# An antibody Fv against a thiamine-binding protein domain

The surface this antibody covers is a set of beta strands and their adjoining loops, where acidic side chains and threonines lie beside two phenylalanines. It belongs to a thiamine-binding protein domain-containing protein from Actinomycetota.

Target sequence: MADITIEFTIEPFTDGAPGAHVTRAIEAVEALGISVEIGPFGSTVRVDETRAGEVLSALTTAAYANGATHVTIDTEKSASA

Starting design: VH: QVQLQESGPGLVKPSETLSLTCTVSGFSVSNAQLHWVRQAPGKGLEWLGVIFAGGSTLYNTPFTSRLTISVDTSKNQFSLKLSSVTAADTAVYYCARSAAHFFKHWGQGTLVTVSS VL: EIVLTQSPDFQSVTPKEKVTITCRASQSVGSNLHWYQQKPDQSPKLLIKHADLLESGIPSRFSGSGSGTDFTLTINSLEAEDAATYYCQQASKLPATFGQGTKLEIK

Structure prediction before any mutation:
Amino acid sequence: MADITIEFTIEPFTDGAPGAHVTRAIEAVEALGISVEIGPFGSTVRVDETRAGEVLSALTTAAYANGATHVTIDTEKSASA
Amino acid sequence: QVQLQESGPGLVKPSETLSLTCTVSGFSVSNAQLHWVRQAPGKGLEWLGVIFAGGSTLYNTPFTSRLTISVDTSKNQFSLKLSSVTAADTAVYYCARSAAHFFKHWGQGTLVTVSS
Amino acid sequence: EIVLTQSPDFQSVTPKEKVTITCRASQSVGSNLHWYQQKPDQSPKLLIKHADLLESGIPSRFSGSGSGTDFTLTINSLEAEDAATYYCQQASKLPATFGQGTKLEIK
């Protein structure tokens, strides 16, 4: 059951096609079998709490390895309706 | 405790520049995505633009030539400047902090009237 | 730009009744549809995020559903304090946009 929402942003941000720092981070999370919902202010992942740590590790490692200069992360435990 | 509060003149003359400041507490302006949203009296909400933690900005298309959003990290504030205003710019202006897709924290709003 | 159209624009409602408000997007937003409550002279307050996730501190009588283009906000047992204007919002694509609002009044 997915009960953790992870919101993240990866800079530099550009209007248009995202750079490798963004695309590689998203690919790293999706390689874990987890869907990423991409938006203009950032991205959202929903996971159970046992998987939240591996998502954070994958996204931050891939982002900074591929040119990210800033990553913001917000996590929250949520109840689904 | 996260708080945002708008400040600035409530009355601006046509053709002049509307200038507002949002004072932030409970987080650093350099670690957040920060927005301006406005609401004309009796109307819906209109997103104006965002400044990202690293300093990048994006503006809603009608405002790209008139809008500047900037940050002052030493005061933990960010600001809006909207040039060449008309009566159509009369609105309550909100500052807001977003998550990836939604606005989680809002200021109280400040009414700006554009009138002679 | 993605246009969000709410229905109804206005509804006069009876306490304890179930209220349903809809939001239709002009193109798919996936689950990126969020709901806000705005009382007179107040800023918007987040109620529901990602279509169906209740924001912390919001009463459980509020719920959301939908995906793609069709979304619903439900208030299961209306309280007098729920008289307000309700907005849906998306930021799946720029610009972020809001619905035109639905005003609820208590009979």

All structures and binding effects here are computed estimates that only experiments could confirm. Numbering runs sequentially along each chain and follows no antibody scheme. Binder residues are marked heavy-chain or light-chain, and each step is compared with the best design so far, initially the starting design.

## Heavy-chain CDR-H1 and the strands

Step 1. Heavy-chain Q33 rests against target T9 and hydrogen-bonds to both it and target T72. Does heavy-chain Q33I favour binding or disfavour it?

Prediction: Neither, it seems, and the swap is not kept. Isoleucine loses the hydrogen bonds and only grazes target T9 and F41. Those bonds may be worth little more than the ones the same groups could make with water.

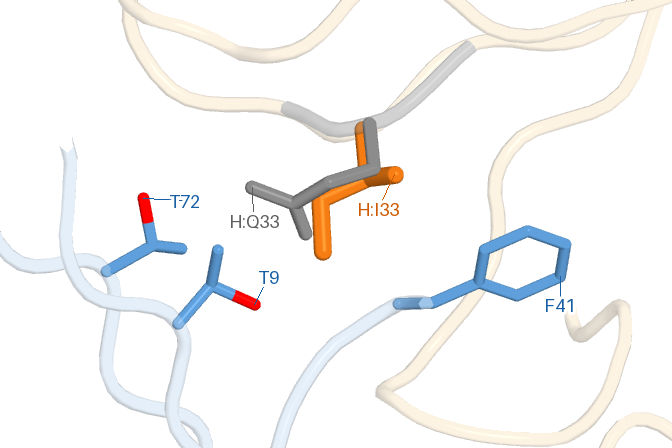
Heavy-chain Q33I, with the old side chain in gray, the new one in orange and target T9, F41 and T72 in blue. Throughout, dashed lines are the polar contacts of just the one model drawn; the text counts only contacts that most of the models share.

Step 2. Heavy-chain N31 lightly brushes target H70 and T72. Does heavy-chain N31H make a better, worse or equivalent binder?

Prediction: Equivalent, so the starting design stays. Histidine finds no lasting contact, suggesting a peripheral position. Elsewhere, heavy-chain S56 takes over hydrogen bonding to target E11 from heavy-chain A53.

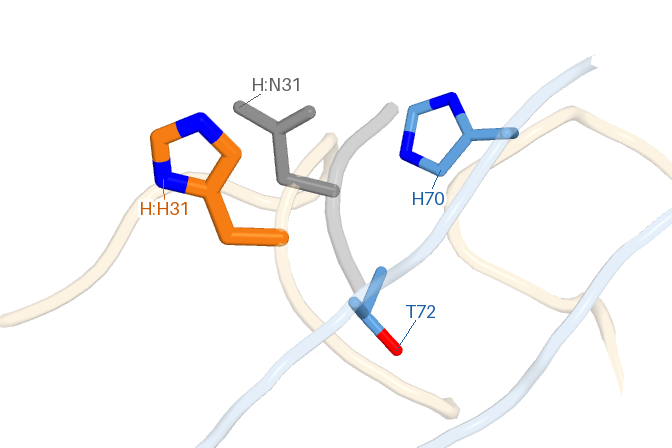
Heavy-chain N31H beside target H70 and T72.

## CDR-H3 and the neighbouring light chain

Step 3. Heavy-chain F102 just reaches target E7, while light-chain L53, in CDR-L2, lies against target R46 and S80. Which way do heavy-chain F102Y and light-chain L53I shift affinity?

Prediction: Neither way; affinity is likely unchanged, and the pair is dropped. Tyrosine meets target E7 just as faintly, and isoleucine retains only a glancing contact with target R46. The leucine's packing probably contributes little.

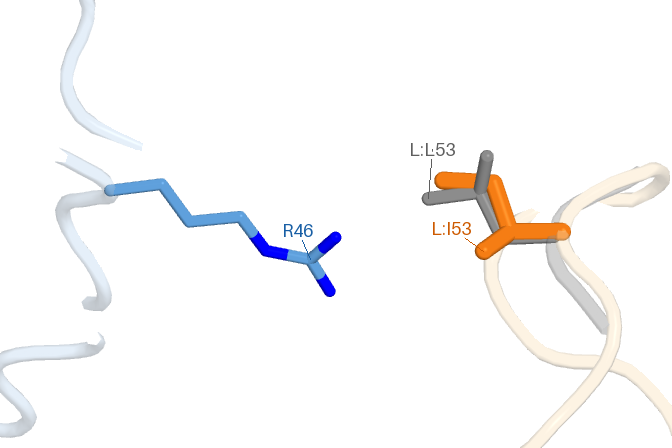
Light-chain L53I near target R46, with the old binder laid onto the new pose.

Step 4. Light-chain S31, in CDR-L1, hydrogen-bonds to target E37, and heavy-chain F102 skims target E7. Can light-chain S31T and heavy-chain F102Y be made without losing binding?

Prediction: Yes, binding should hold steady, though neither swap is kept. Tyrosine now settles against target E7, while threonine loses the hydrogen bond and only brushes target E37 and R46. These changes may cancel, or both may be minor.

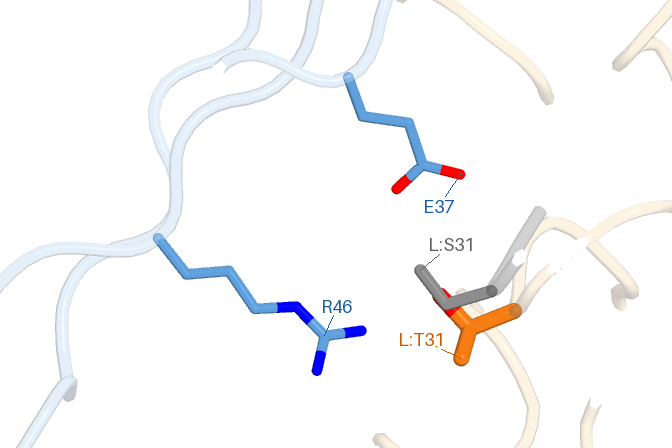
Light-chain S31T with target E37 and R46.

Step 5. Heavy-chain H101 contacts target G39 and S43 and hydrogen-bonds to target T44. Light-chain K49, in the framework, forms a salt bridge with target E76. Will heavy-chain H101Q and light-chain K49H let the binder engage more strongly?

Prediction: No, about as strongly, and the starting design stays. Glutamine skims the target's E37 to T44 stretch, and the new histidine has no steady partner. Light-chain hydrogen bonds to target E7 and E37 also disappear. The contacts do not explain why these losses are tolerated.

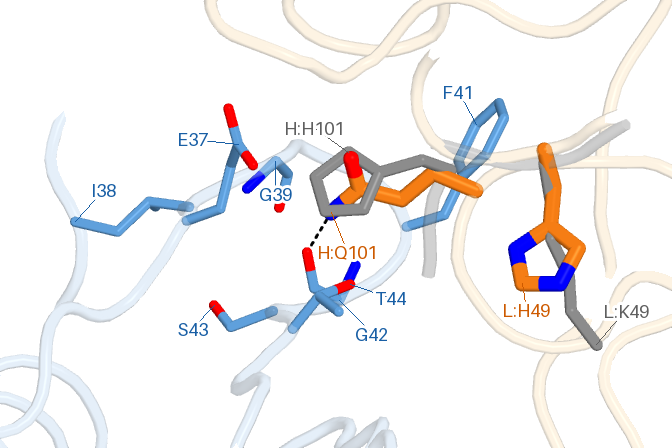
Heavy-chain H101Q and light-chain K49H with target E37, I38, G39, F41, G42, S43 and T44.

## The loops around the acidic side chains

Step 6. Heavy-chain F52, in CDR-H2, sits against target E11, F13 and F41, and heavy-chain A99, in CDR-H3, against target E7. Do heavy-chain F52M and A99K favour binding or disfavour it?

Prediction: Neither, apparently, so both are set aside. Methionine keeps both target phenylalanines but loses target E11. Lysine keeps target E7 and adds a salt bridge to target D74. The cost of stripping water from those charges, or the lost ring, may offset that gain.

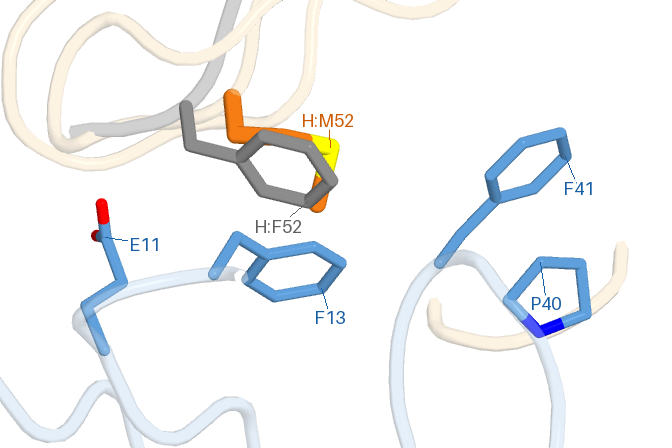
Heavy-chain F52M among target E11, F13, P40 and F41.

Step 7. Light-chain N32, in CDR-L1, touches target E37 and hydrogen-bonds to it. Is the light-chain N32L variant better, worse or equivalent?

Prediction: Equivalent, and it is not kept. Leucine still leans on target E37 without the hydrogen bond, which suggests that the bond is dispensable.

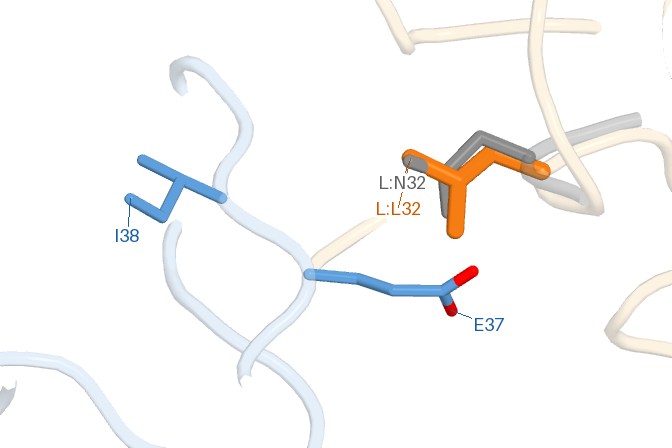
Light-chain N32L next to target E37 and I38.

Step 8. Heavy-chain S30, in CDR-H1, makes marginal contact with target H70. In which direction does heavy-chain S30D move affinity?

Prediction: In neither; affinity likely stays level, and the serine remains. Aspartate is just as marginal to target H70, probably too far out for its charge to matter.

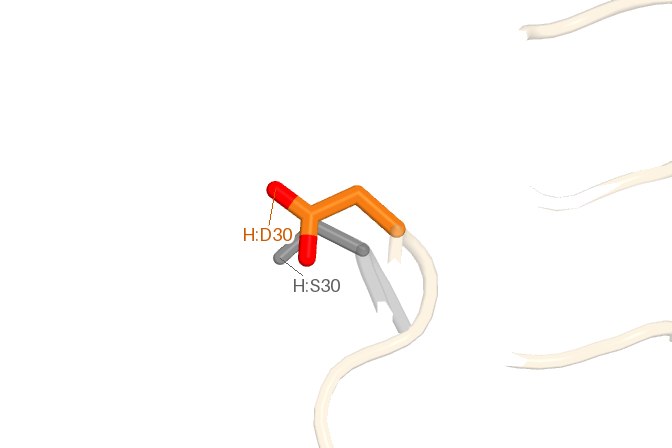
Heavy-chain S30D, with no target residue close enough to be drawn.

Step 9. Heavy-chain A99 touches target E7, and light-chain N32 hydrogen-bonds to target E37. Can heavy-chain A99Y and light-chain N32S go in without costing binding?

Prediction: Yes, binding is expected to hold, but without a gain the pair is dropped. Tyrosine spans target E7 and D74 and hydrogen-bonds to the latter. Serine makes no steady contact, although light-chain H50 picks up a bond to target E37. A benefit from one swap could be masked by the other.

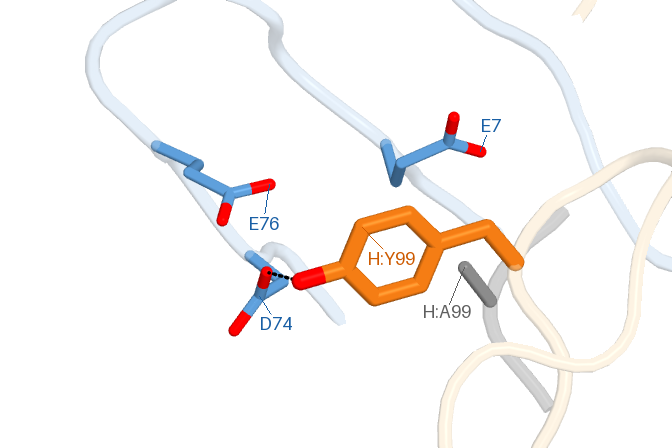
Heavy-chain A99Y with target E7, D74 and E76.

Step 10. Heavy-chain Q33 hydrogen-bonds to target T9 and T72, and light-chain L53 contacts target R46 and S80. Will heavy-chain Q33L and light-chain L53E strengthen the binder's hold?

Prediction: No, it should be about as strong, and neither is carried forward. The new leucine gives up the hydrogen bonds and lies against target T9 and F41. Glutamate forms a salt bridge with target R46, which may only repay the contacts lost.

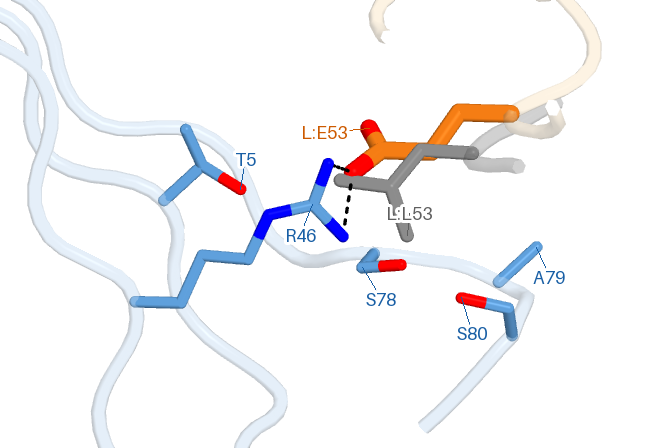
Light-chain L53E with target T5, R46, S78, A79 and S80.

Step 11. Heavy-chain F52 meets target E11, F13 and F41, while light-chain N32 bonds to target E37. Do heavy-chain F52Y and light-chain N32D favour binding or disfavour it?

Prediction: Neither, it seems, so the starting design remains the best so far. Tyrosine keeps the target phenylalanines, loses target E11 and hydrogen-bonds to the backbone of target P40. Aspartate scarcely reaches target E37, which may limit repulsion between the two acids.

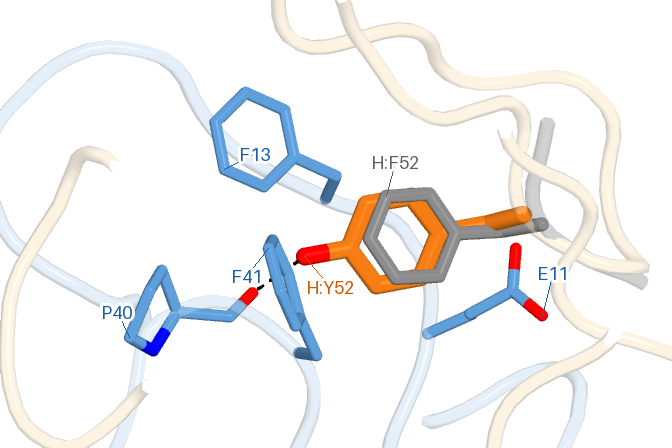
Heavy-chain F52Y among target E11, F13, P40 and F41.

## The heavy chain and the target's E11 to F13 stretch

Step 12. Heavy-chain G54, in CDR-H2, hydrogen-bonds to target E11 through its backbone. Does heavy-chain G54L give a better, worse or equivalent binder?

Prediction: A far better binder, which becomes the best design so far. Leucine preserves the backbone bond and adds packing against target E11 and H70. Nearby, heavy-chain F52 gains contact with target T9, and heavy-chain S56 with target F13. The likely reason is that leucine fills space glycine left empty, burying more surface and perhaps steadying the loop.

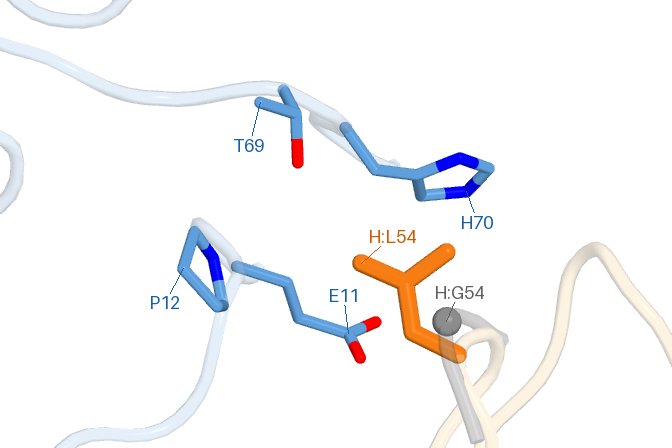
Heavy-chain G54L with target E11, P12, T69 and H70.

Step 13. In the design carrying heavy-chain G54L, heavy-chain S56 rests on target F13. Which way does heavy-chain S56D shift affinity?

Prediction: Downward; affinity likely drops, and this variant is set aside. Aspartate keeps the contact with target F13 and hydrogen-bonds to its backbone, but it also brings a negative charge close to target E11. That repulsion plausibly outweighs the new bond in this pose.

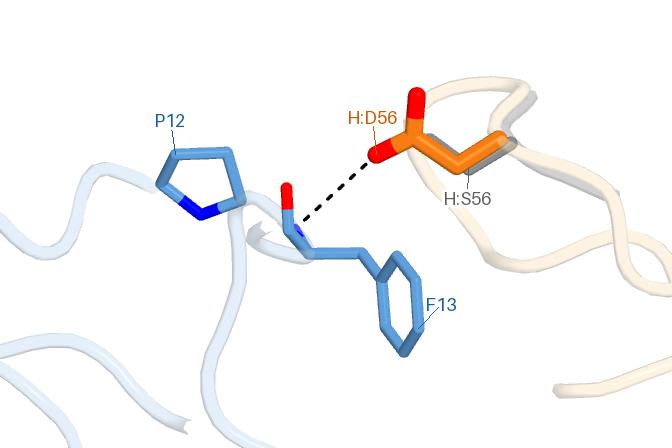
Heavy-chain S56D beside target P12 and F13.

Step 14. In the best design so far, heavy-chain S56 touches target F13 and heavy-chain A99 touches target E7. Can heavy-chain S56D and A99Y be made together without losing binding?

Prediction: Yes, binding should improve, and both swaps are carried forward. Tyrosine lies across target E7 and D74. Aspartate again bonds to the backbone of target F13, now without crowding the charge of target E11.

Only the tyrosine separates this variant from step 13, so it makes the difference here, perhaps by covering more surface and letting the aspartate sit more comfortably. It brought no net gain among the different residues of step 9, so its value appears to depend on context.

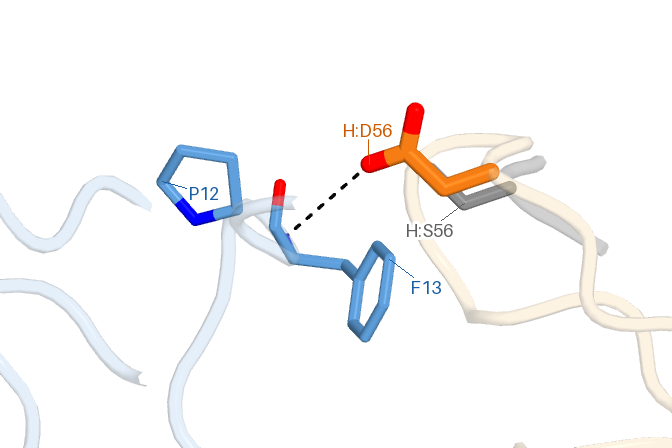
Heavy-chain S56D with target P12 and F13.

## CDR-L3 and the target's P40 and F41 loop

Step 15. Light-chain L94 lies against target P40 and F41. Will light-chain L94S let the binder engage the target more strongly?

Prediction: Yes, more strongly, and the swap is kept. Serine retains target P40 and lets go of target F41, so the contacts alone do not explain the gain. A smaller side chain might ease crowding around a ring that several other binder residues already enclose.

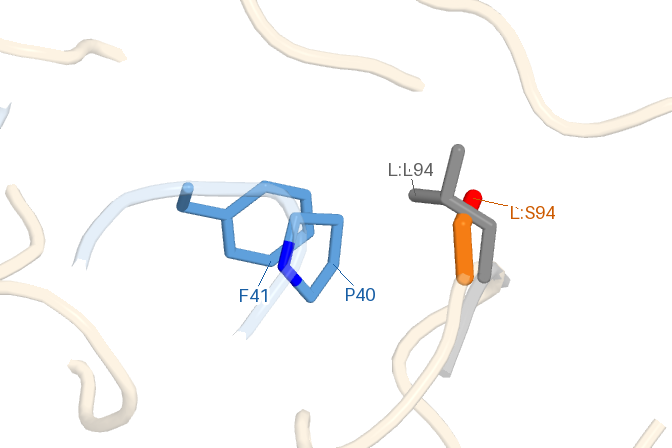
Light-chain L94S beside target P40 and F41.

## The whole interface

The best design overall carries heavy-chain G54L, S56D and A99Y with light-chain L94S. It is predicted to bind far better than the starting design, and its interface is modelled with confidence.

Final design: VH: QVQLQESGPGLVKPSETLSLTCTVSGFSVSNAQLHWVRQAPGKGLEWLGVIFALGDTLYNTPFTSRLTISVDTSKNQFSLKLSSVTAADTAVYYCARSYAHFFKHWGQGTLVTVSS VL: EIVLTQSPDFQSVTPKEKVTITCRASQSVGSNLHWYQQKPDQSPKLLIKHADLLESGIPSRFSGSGSGTDFTLTINSLEAEDAATYYCQQASKSPATFGQGTKLEIK

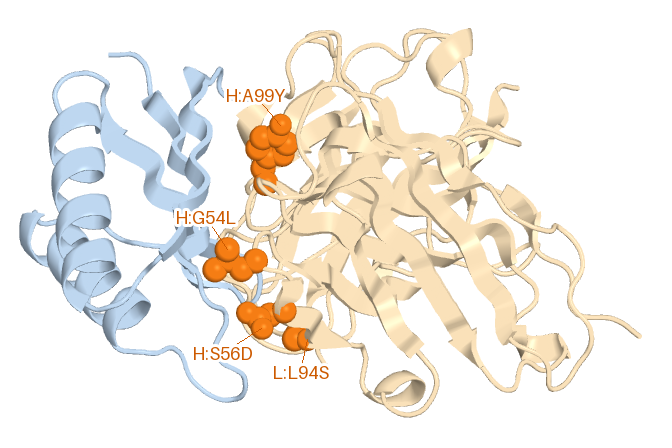
The whole final complex, with the target in pale blue, the binder in pale orange and side chains that differ from the start as orange spheres.

## What this target wants from a binder

The predictions favour a largely hydrophobic cradle for the target's two phenylalanines. Heavy-chain H35, W47, V50 and F52 surround target F41 together with light-chain A91 and A96, while heavy-chain F52, D56 and L58 cover target F13. Most of these positions were never varied, so their importance is inferred from the modelled structure.

The clearest preference is for leucine over glycine at heavy-chain 54, adding nonpolar bulk against target E11, P12 and H70 while keeping the backbone hydrogen bond. The predictions also favour a small serine at light-chain 94, and tyrosine at heavy-chain 99, across target E7 and D74, when heavy-chain L54 and D56 accompany it.

Polar contacts from heavy-chain Q33 and H101 and light-chain K49 persist in the final model, yet variants replacing them show little predicted change. Variants adding salt bridges at heavy-chain 99 or light-chain 53 show no net gain either, so a charge pair alone is a poor guide. What the predictions suggest avoiding is a negative charge close to target E11, as with aspartate at heavy-chain 56 without the accompanying tyrosine.